Scientist: The target is the CRISPR-associated endonuclease Cas2 from Pantoea: MALYFVSYDLVKNKDYSKIIDELKRLGARRMLESYWCLTRPTSGESKNLRDHFKQFIDNDDRLVVSEVTDWAGFNMMDNPNNL

The starting design is an 85-residue minibinder: QEQEEEQEEEQEAQKEKEASSPRERRLRRHLRVALAWRRFLAGEMRGVAKKPAKNPKEKAEDYARLKRNFNAEQAEIKRLRAQLQ

Modelled complex:
């Protein structure tokens, strides 16, 4: 199992529901307002995940997918242990 | 095909909402998520299959990786369904 974090930076007043609904559908957990976690069976999927999720945001939005080997959080909305 | 995959995912999401115990709800959530990933991977495989072969070896390697991940979700789905019986 490999851990991935997904972060987006959307322009003000945009409807974020497309990316949020897709992250929820795939079982991702929301750690911060724009910072999510999910697991996959294999490492090295960051490019594929980025290519997938960018379809749910606009061209002027920003998106990062990171494969994570160590994390620490404080006062998060949720965390990777609940995946 | 794609419509059937969507319907199966939606039906399992409904069963998750109707689950009678925390254990059943947790197992059905995992099953719904595995079904969602299988559908995602099936879509990715269809996309790779349609691409012009700029680099045929790279295309074949991408497809094989997606297929392995698809088969892993298939196996997980079978395992979860057995636990729910």
């Amino acid at each position: 199992m490999a851990l991935y974090f997904v972060s987006y930076d959307l322009v003000k007043n945009k409807d974020y529901s497309k990316i949020i609904d897709e992250l929820k559908r795939l079982g991702a957990r929301r750690m911060l307002e724009s910072y999510w976690c999910l697991t996959r069976p294999t490492s090295g999927e960051s490019k594929n995940l980025r290519d997938h999720f960018k379809q749910f945001i606009d061209n002027d939005d920003r998106l990062v997918v990171s494969e994570v080997t160590d994390w620490a959080g404080f006062n998060m909305m949720d965390n990777p242990n609940n995946l | 095909q794609e419509q059937e995959e969507e319907q199966e995912e939606e039906q399992e999401a409904q069963k998750e909402k109707e689950a009678s115990s925390p254990r059943e709800r947790r197992l059905r959530r995992h099953l719904r998520v595995a079904l969602a990933w299988r559908r995602f991977l099936a879509g990715e495989m269809r996309g790779v299959a349609k691409k012009p072969a700029k680099n045929p070896k790279e295309k074949a390697e991408d497809y094989a990786r997606l297929k392995r991940n698809f088969n892993a979700e298939q196996a997980e789905i079978k395992r979860l369904r057995a636990q729910l019986q």

Where do they meet?

Colleague: Nothing here is measured; the structures and all effects on binding are computed predictions. The target's site includes helical Arg25, Leu26, Asn48 and His52, strand residues Leu38 and Arg40, and loop residues Gly27, Pro41 and Glu45. The binder's second helix lays Val33, Ala36, Trp37 and Phe40 against it, while its first and third helices supply salt bridges.

Scientist: How does G47K affect affinity?

Colleague: Predicted affinity decreases. Binder Gly47, in the second helix, has no lasting contact, and lysine only grazes target Gln55. Binder Trp37 also loses its hydrogen bond to the target's Leu26 backbone, so the cost may lie in a disturbed fit elsewhere.

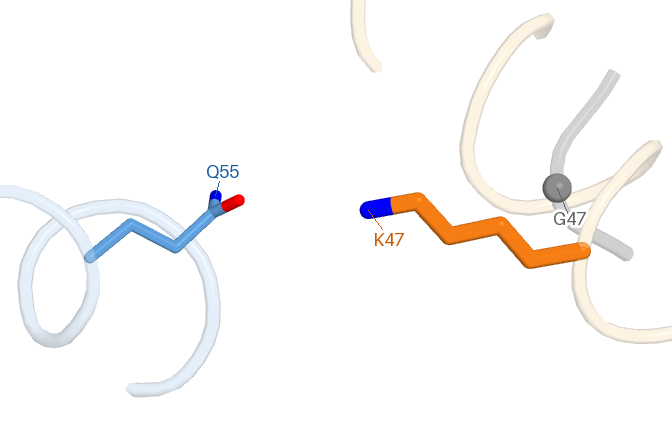
G47K beside target Gln55, with the old side chain gray, the new one orange and target residues blue. Here and below, any dashes link polar atoms that lie close in one sampled model; only those that persist from model to model count as bonds in the text.

Scientist: Does the E9L mutant improve on the starting design?

Colleague: No, predicted binding declines sharply. Binder Glu9, in the first helix, rests against target Arg25 and forms a salt bridge with it. Leucine cannot pair with that charge, which may be why the mutant has no reliable placement on the target.

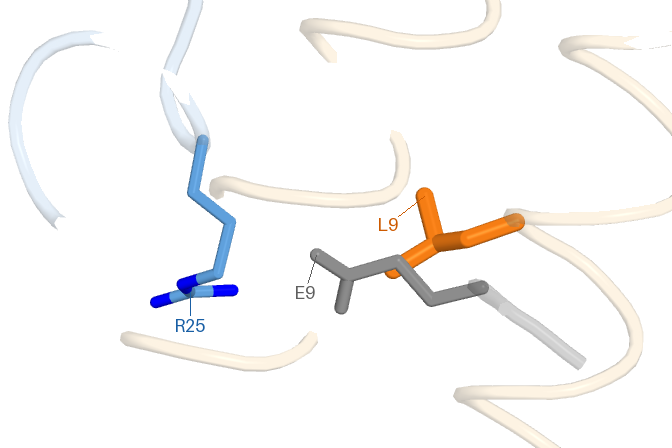
E9L beside target Arg25.

Scientist: What's the verdict on R65Q?

Colleague: Unfavourable, with weaker predicted binding. Binder Arg65, in the third helix, forms a salt bridge with target Glu45. Glutamine removes the charge, but the mutant's position is too uncertain to establish that as the cause.

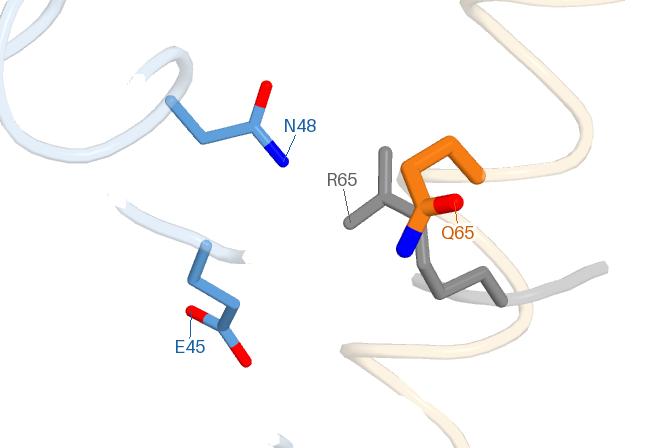
R65Q with target Glu45 and Asn48.

Scientist: Does W37L raise binding?

Colleague: It doesn't; it lowers predicted binding greatly. Binder Trp37 nestles against target Leu26, Leu38, Arg40 and Leu49 and hydrogen-bonds to the Leu26 backbone. No dependable complex emerges with leucine, plausibly because it offers neither a flat ring nor a side-chain hydrogen-bond donor.

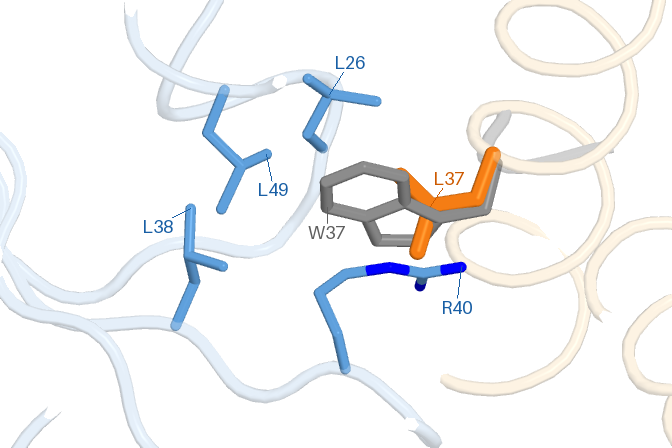
W37L overlaid on the earlier pose, with target Leu26, Leu38, Arg40 and Leu49.

Scientist: Are W37E, F40W and R68K together beneficial, detrimental or neutral?

Colleague: Strongly detrimental in the prediction, with no clear docking position. The binder trades Trp37's ring for a charge among target leucines, enlarges Phe40 against target His52, and changes Arg68, which has no steady partner. Burying glutamate is a plausible cost, but the effects cannot be separated.

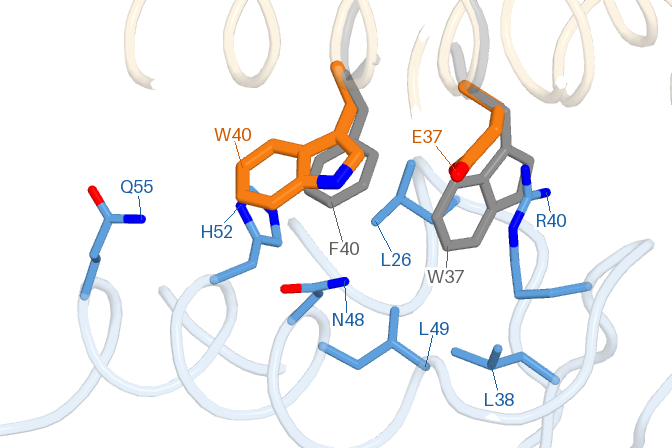
W37E and F40W overlaid on the earlier pose, with target residues including Leu26, Arg40 and His52.

Scientist: Evaluate the effect of W37S.

Colleague: Predicted affinity drops steeply, and the binder's placement is uncertain. Serine can donate a hydrogen bond, but is probably too short to reach the target's Leu26 backbone or cover the nearby leucines as tryptophan does.

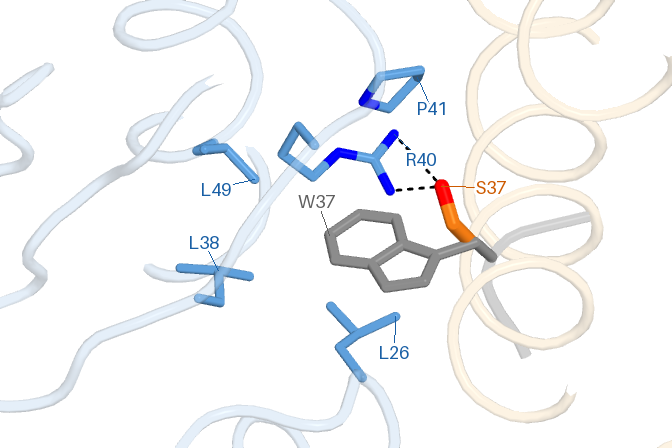
W37S with target Leu26, Leu38, Arg40, Pro41 and Leu49.

Scientist: Does combining V33I, A36G and E73Y improve binding?

Colleague: No, it is predicted to be far weaker, with no trustworthy pose. In the starting binder, Val33 touches target Leu26 and Gly27, Ala36 touches target Arg25, and Glu73 pairs with target Arg40. Added bulk or a helix loosened by glycine could be responsible. The start remains the best design so far.

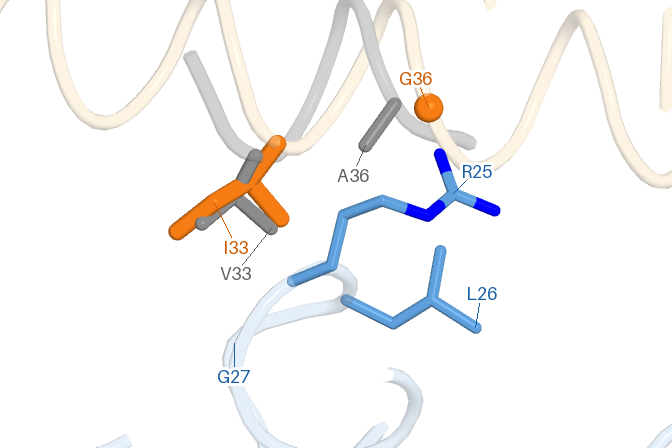
V33I and A36G with target Arg25, Leu26 and Gly27.

Scientist: What's the verdict on F40A with E76Y?

Colleague: Favourable: predicted binding improves, and both swaps carry forward. Binder Ala40 only brushes target His52, where phenylalanine packs, but binder Glu44 now engages that histidine. In the third helix, Tyr76 lies against target Met1 and Pro41, where glutamate has no steady contact. An aromatic ring suits those nonpolar side chains, though either swap could drive the gain.

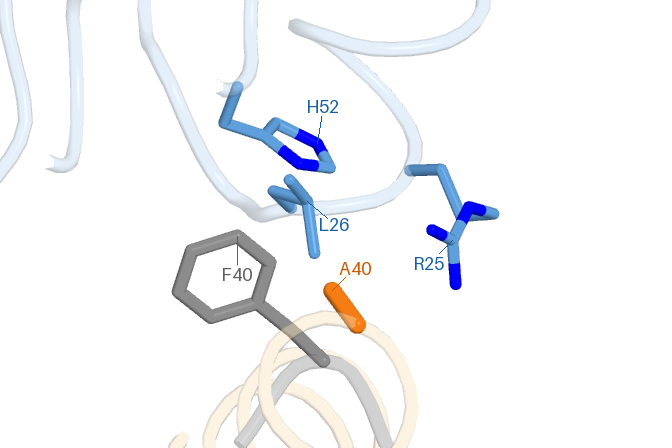
F40A with target Arg25, Leu26 and His52.

Scientist: Say whether V33G raises binding from there.

Colleague: It doesn't; modelled binding falls. Binder Val33 sits against target Gly27, whereas glycine only skims the surface, and binder Trp37 loses its bond to the target's Leu26 backbone. Valine may help seat the helix so that this bond can form.

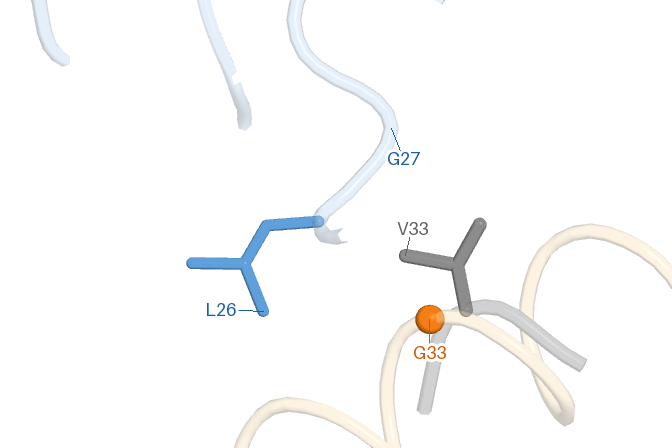
V33G with target Leu26 and Gly27.

Scientist: Which label fits H30N plus G47K: beneficial, detrimental or neutral?

Colleague: Detrimental, by prediction. Replacing binder His30 removes a faint contact with target Leu83. Binder Lys47 gains a hydrogen bond to target Gln55, but binder Glu44 stops packing against target His52. Both mutants with this lysine fare worse, although H30N may contribute here.

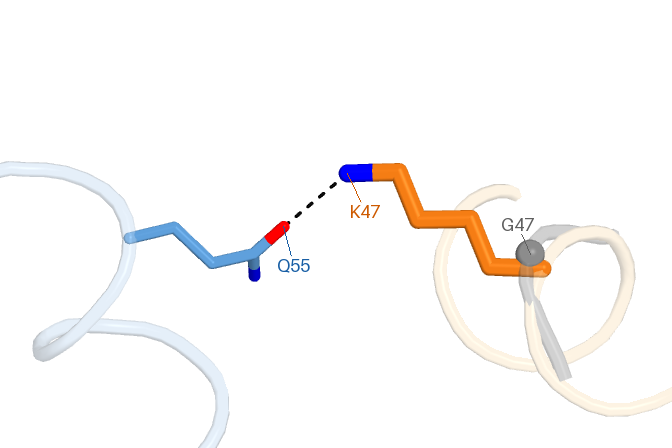
G47K beside target Gln55.

Scientist: What does R65A do to affinity?

Colleague: Predicted affinity increases, and the swap is kept. In the design it improves on, binder Arg65 packs against and hydrogen-bonds to target Asn48, but sits near the positive target Lys47. Alanine keeps just a light touch on Asn48. Relief of repulsion may outweigh the lost contacts. R65Q belongs to a different setting, where the arginine pairs with target Glu45.

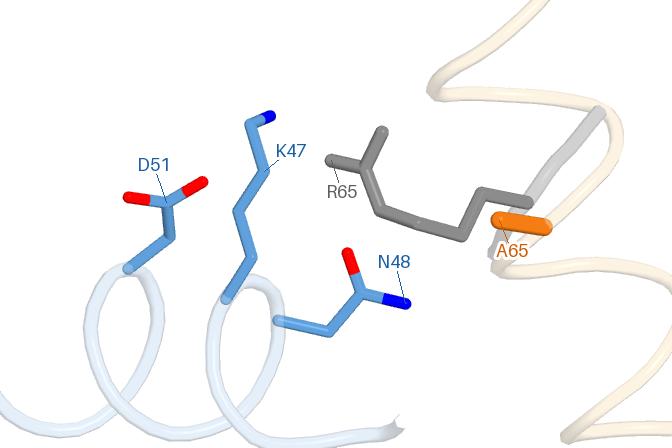
R65A with target Lys47, Asn48 and Asp51.

Scientist: Does A36Y bind better than the best design so far?

Colleague: No, computed binding is much weaker. Binder Ala36 lightly touches target Arg25 and Leu26. Tyrosine adds packing and hydrogen-bonds to target Glu22 and Arg25, yet binder Trp37 loses its backbone bond to target Leu26 and its contact with target Leu38. The large ring seems to win contacts at its neighbour's expense.

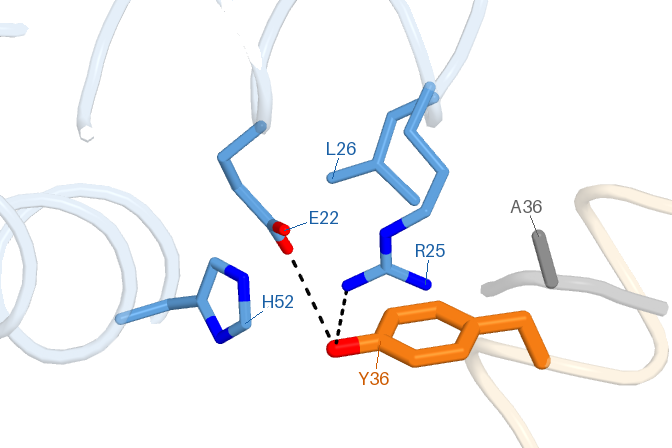
A36Y with target Glu22, Arg25, Leu26 and His52.

Scientist: What's the verdict on H30L, A40Y and E73F?

Colleague: Very unfavourable for predicted binding, and no convincing arrangement emerges. The swaps alter binder His30 near target Leu83, restore bulk beside target His52, and remove the binder's salt bridge to target Arg40. Crowding or the loss of a polar partner could matter, but neither is isolated.

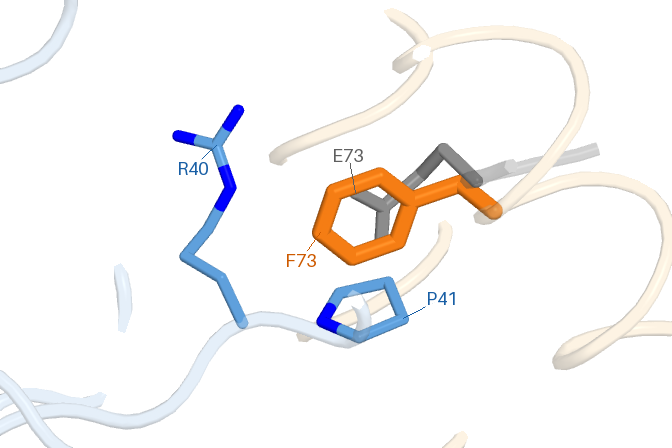
E73F with target Arg40 and Pro41.

Scientist: Does E73Q raise binding?

Colleague: It does in the prediction, so it carries forward. Binder Glu73 forms a salt bridge with target Arg40 and rests on target Pro41; glutamine hydrogen-bonds to that arginine instead. A negative charge appears unnecessary here, though the contacts don't explain the gain.

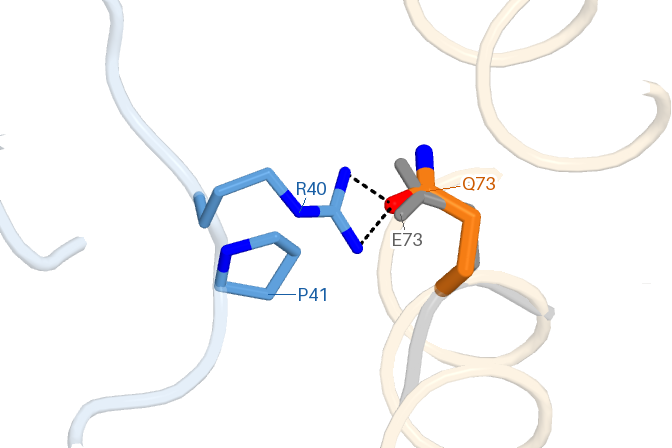
E73Q with target Arg40 and Pro41.

Scientist: Is E44K with Y76E beneficial, detrimental or neutral?

Colleague: Detrimental, as modelled. Binder Glu44 hydrogen-bonds to target His52 and Gln55, which lysine hardly reaches. Glutamate at binder position 76 gives up most of tyrosine's contact with target Met1 and Pro41. Either loss could explain the decline.

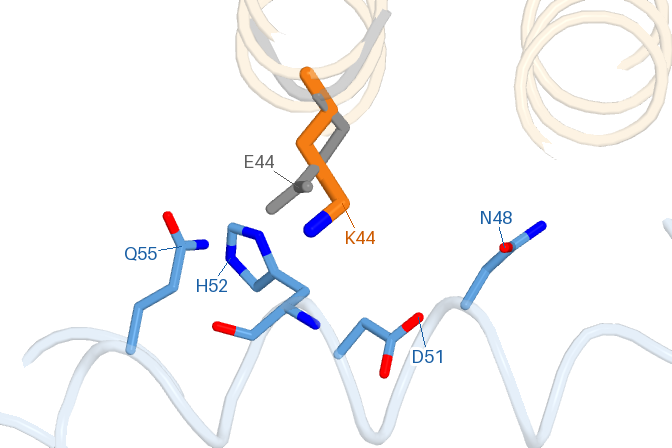
E44K with target Asn48, Asp51, His52 and Gln55.

Scientist: Evaluate E44R on its own.

Colleague: There is no discernible effect on predicted affinity. Arginine keeps the packing against target His52 and exchanges glutamate's hydrogen bonds for a salt bridge with target Asp51. The trade appears even, and the binder retains Glu44.

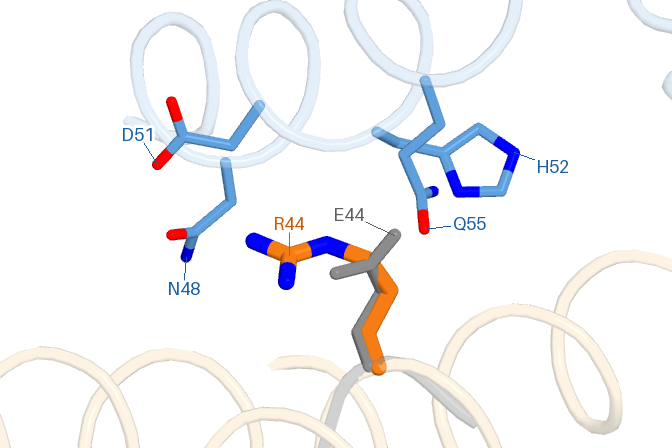
E44R with target Asn48, Asp51, His52 and Gln55.

Scientist: Do W37H, E44L and D62Q together improve on the best design so far?

Colleague: Yes, predicted binding improves, and all three are kept. Binder His37 preserves the bond to the target's Leu26 backbone and adds one to target Arg40, while binder Gln73 loses its bond to that arginine. Like tryptophan, histidine has a flat ring bearing a donor. Binder Leu44 lies along target Asn48, Asp51 and His52, replacing hydrogen bonds with broader packing. D62Q removes both a salt bridge with target Lys47 and a likely repulsion from target Asp51. No single swap can take the credit.

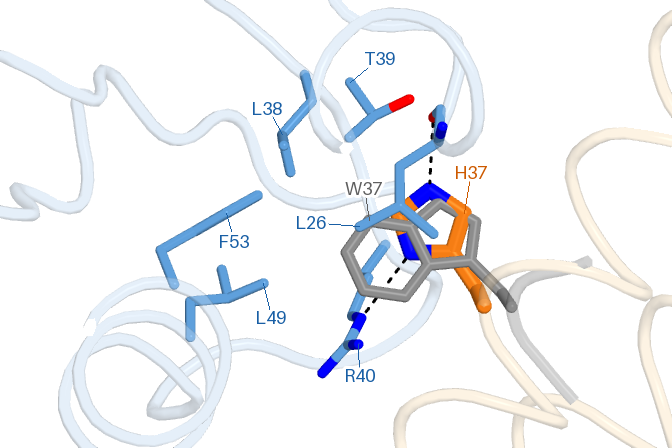
W37H with target residues including Leu26, Leu38, Arg40 and Leu49.

Scientist: What's the verdict on R29K, V33F and A36R?

Colleague: Unfavourable, with far weaker predicted binding and an unresolved pose. Binder position 29 stays positive near the target's own Arg29. Phenylalanine may crowd target Gly27 where valine fits, and arginine at binder position 36 may repel target Arg25, though the individual costs are unknown.

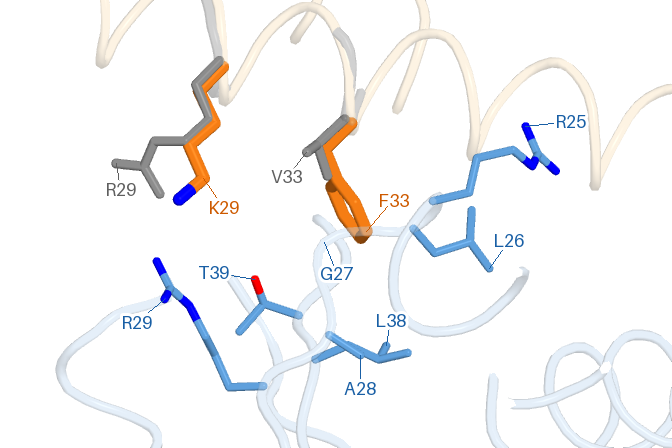
V33F and R29K overlaid on the earlier pose, with target residues including Arg25, Gly27 and Arg29.

Scientist: Which design is best overall?

Colleague: The one carrying W37H, F40A, E44L, D62Q, R65A, E73Q and E76Y. It is predicted to bind far better than the start, with a confidently modelled interface: QEQEEEQEEEQEAQKEKEASSPRERRLRRHLRVALAHRRALAGLMRGVAKKPAKNPKEKAEQYAALKRNFNAQQAYIKRLRAQLQ

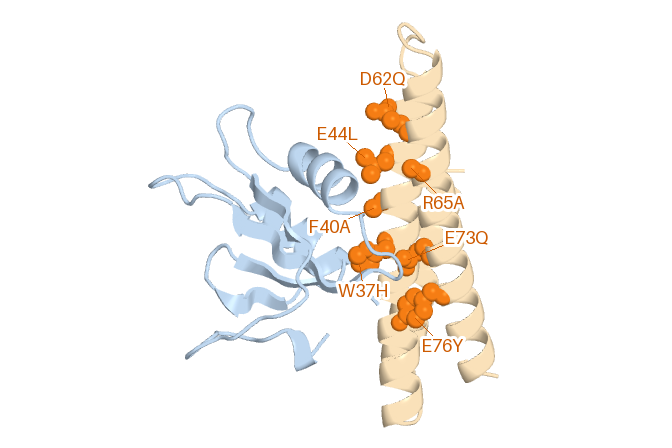
The final complex, with the target pale blue, the binder pale orange and side chains that differ from the start as orange spheres.

Scientist: So what does this target want from a binder?

Colleague: The predictions favour a ring at binder position 37 that can donate a hydrogen bond to the target's Leu26 backbone: tryptophan or histidine, rather than leucine or serine. Nearby, they favour compact side chains, binder Val33 and Ala36, along with an acid at position 9 facing target Arg25.

On the binder's third helix, they prefer alanine to arginine at 65 when it lies near target Lys47, and glutamine to glutamate at 73. Binder Tyr76 against target Met1 and Pro41, binder Ala40 and Leu44 around target His52, and a neutral binder Gln62 are supported only in combination. The things to avoid are glycine at binder position 33, bulk at 36 and lysine at 47. Even when such swaps add contacts, they can unsettle the ring at 37, and predicted binding falls.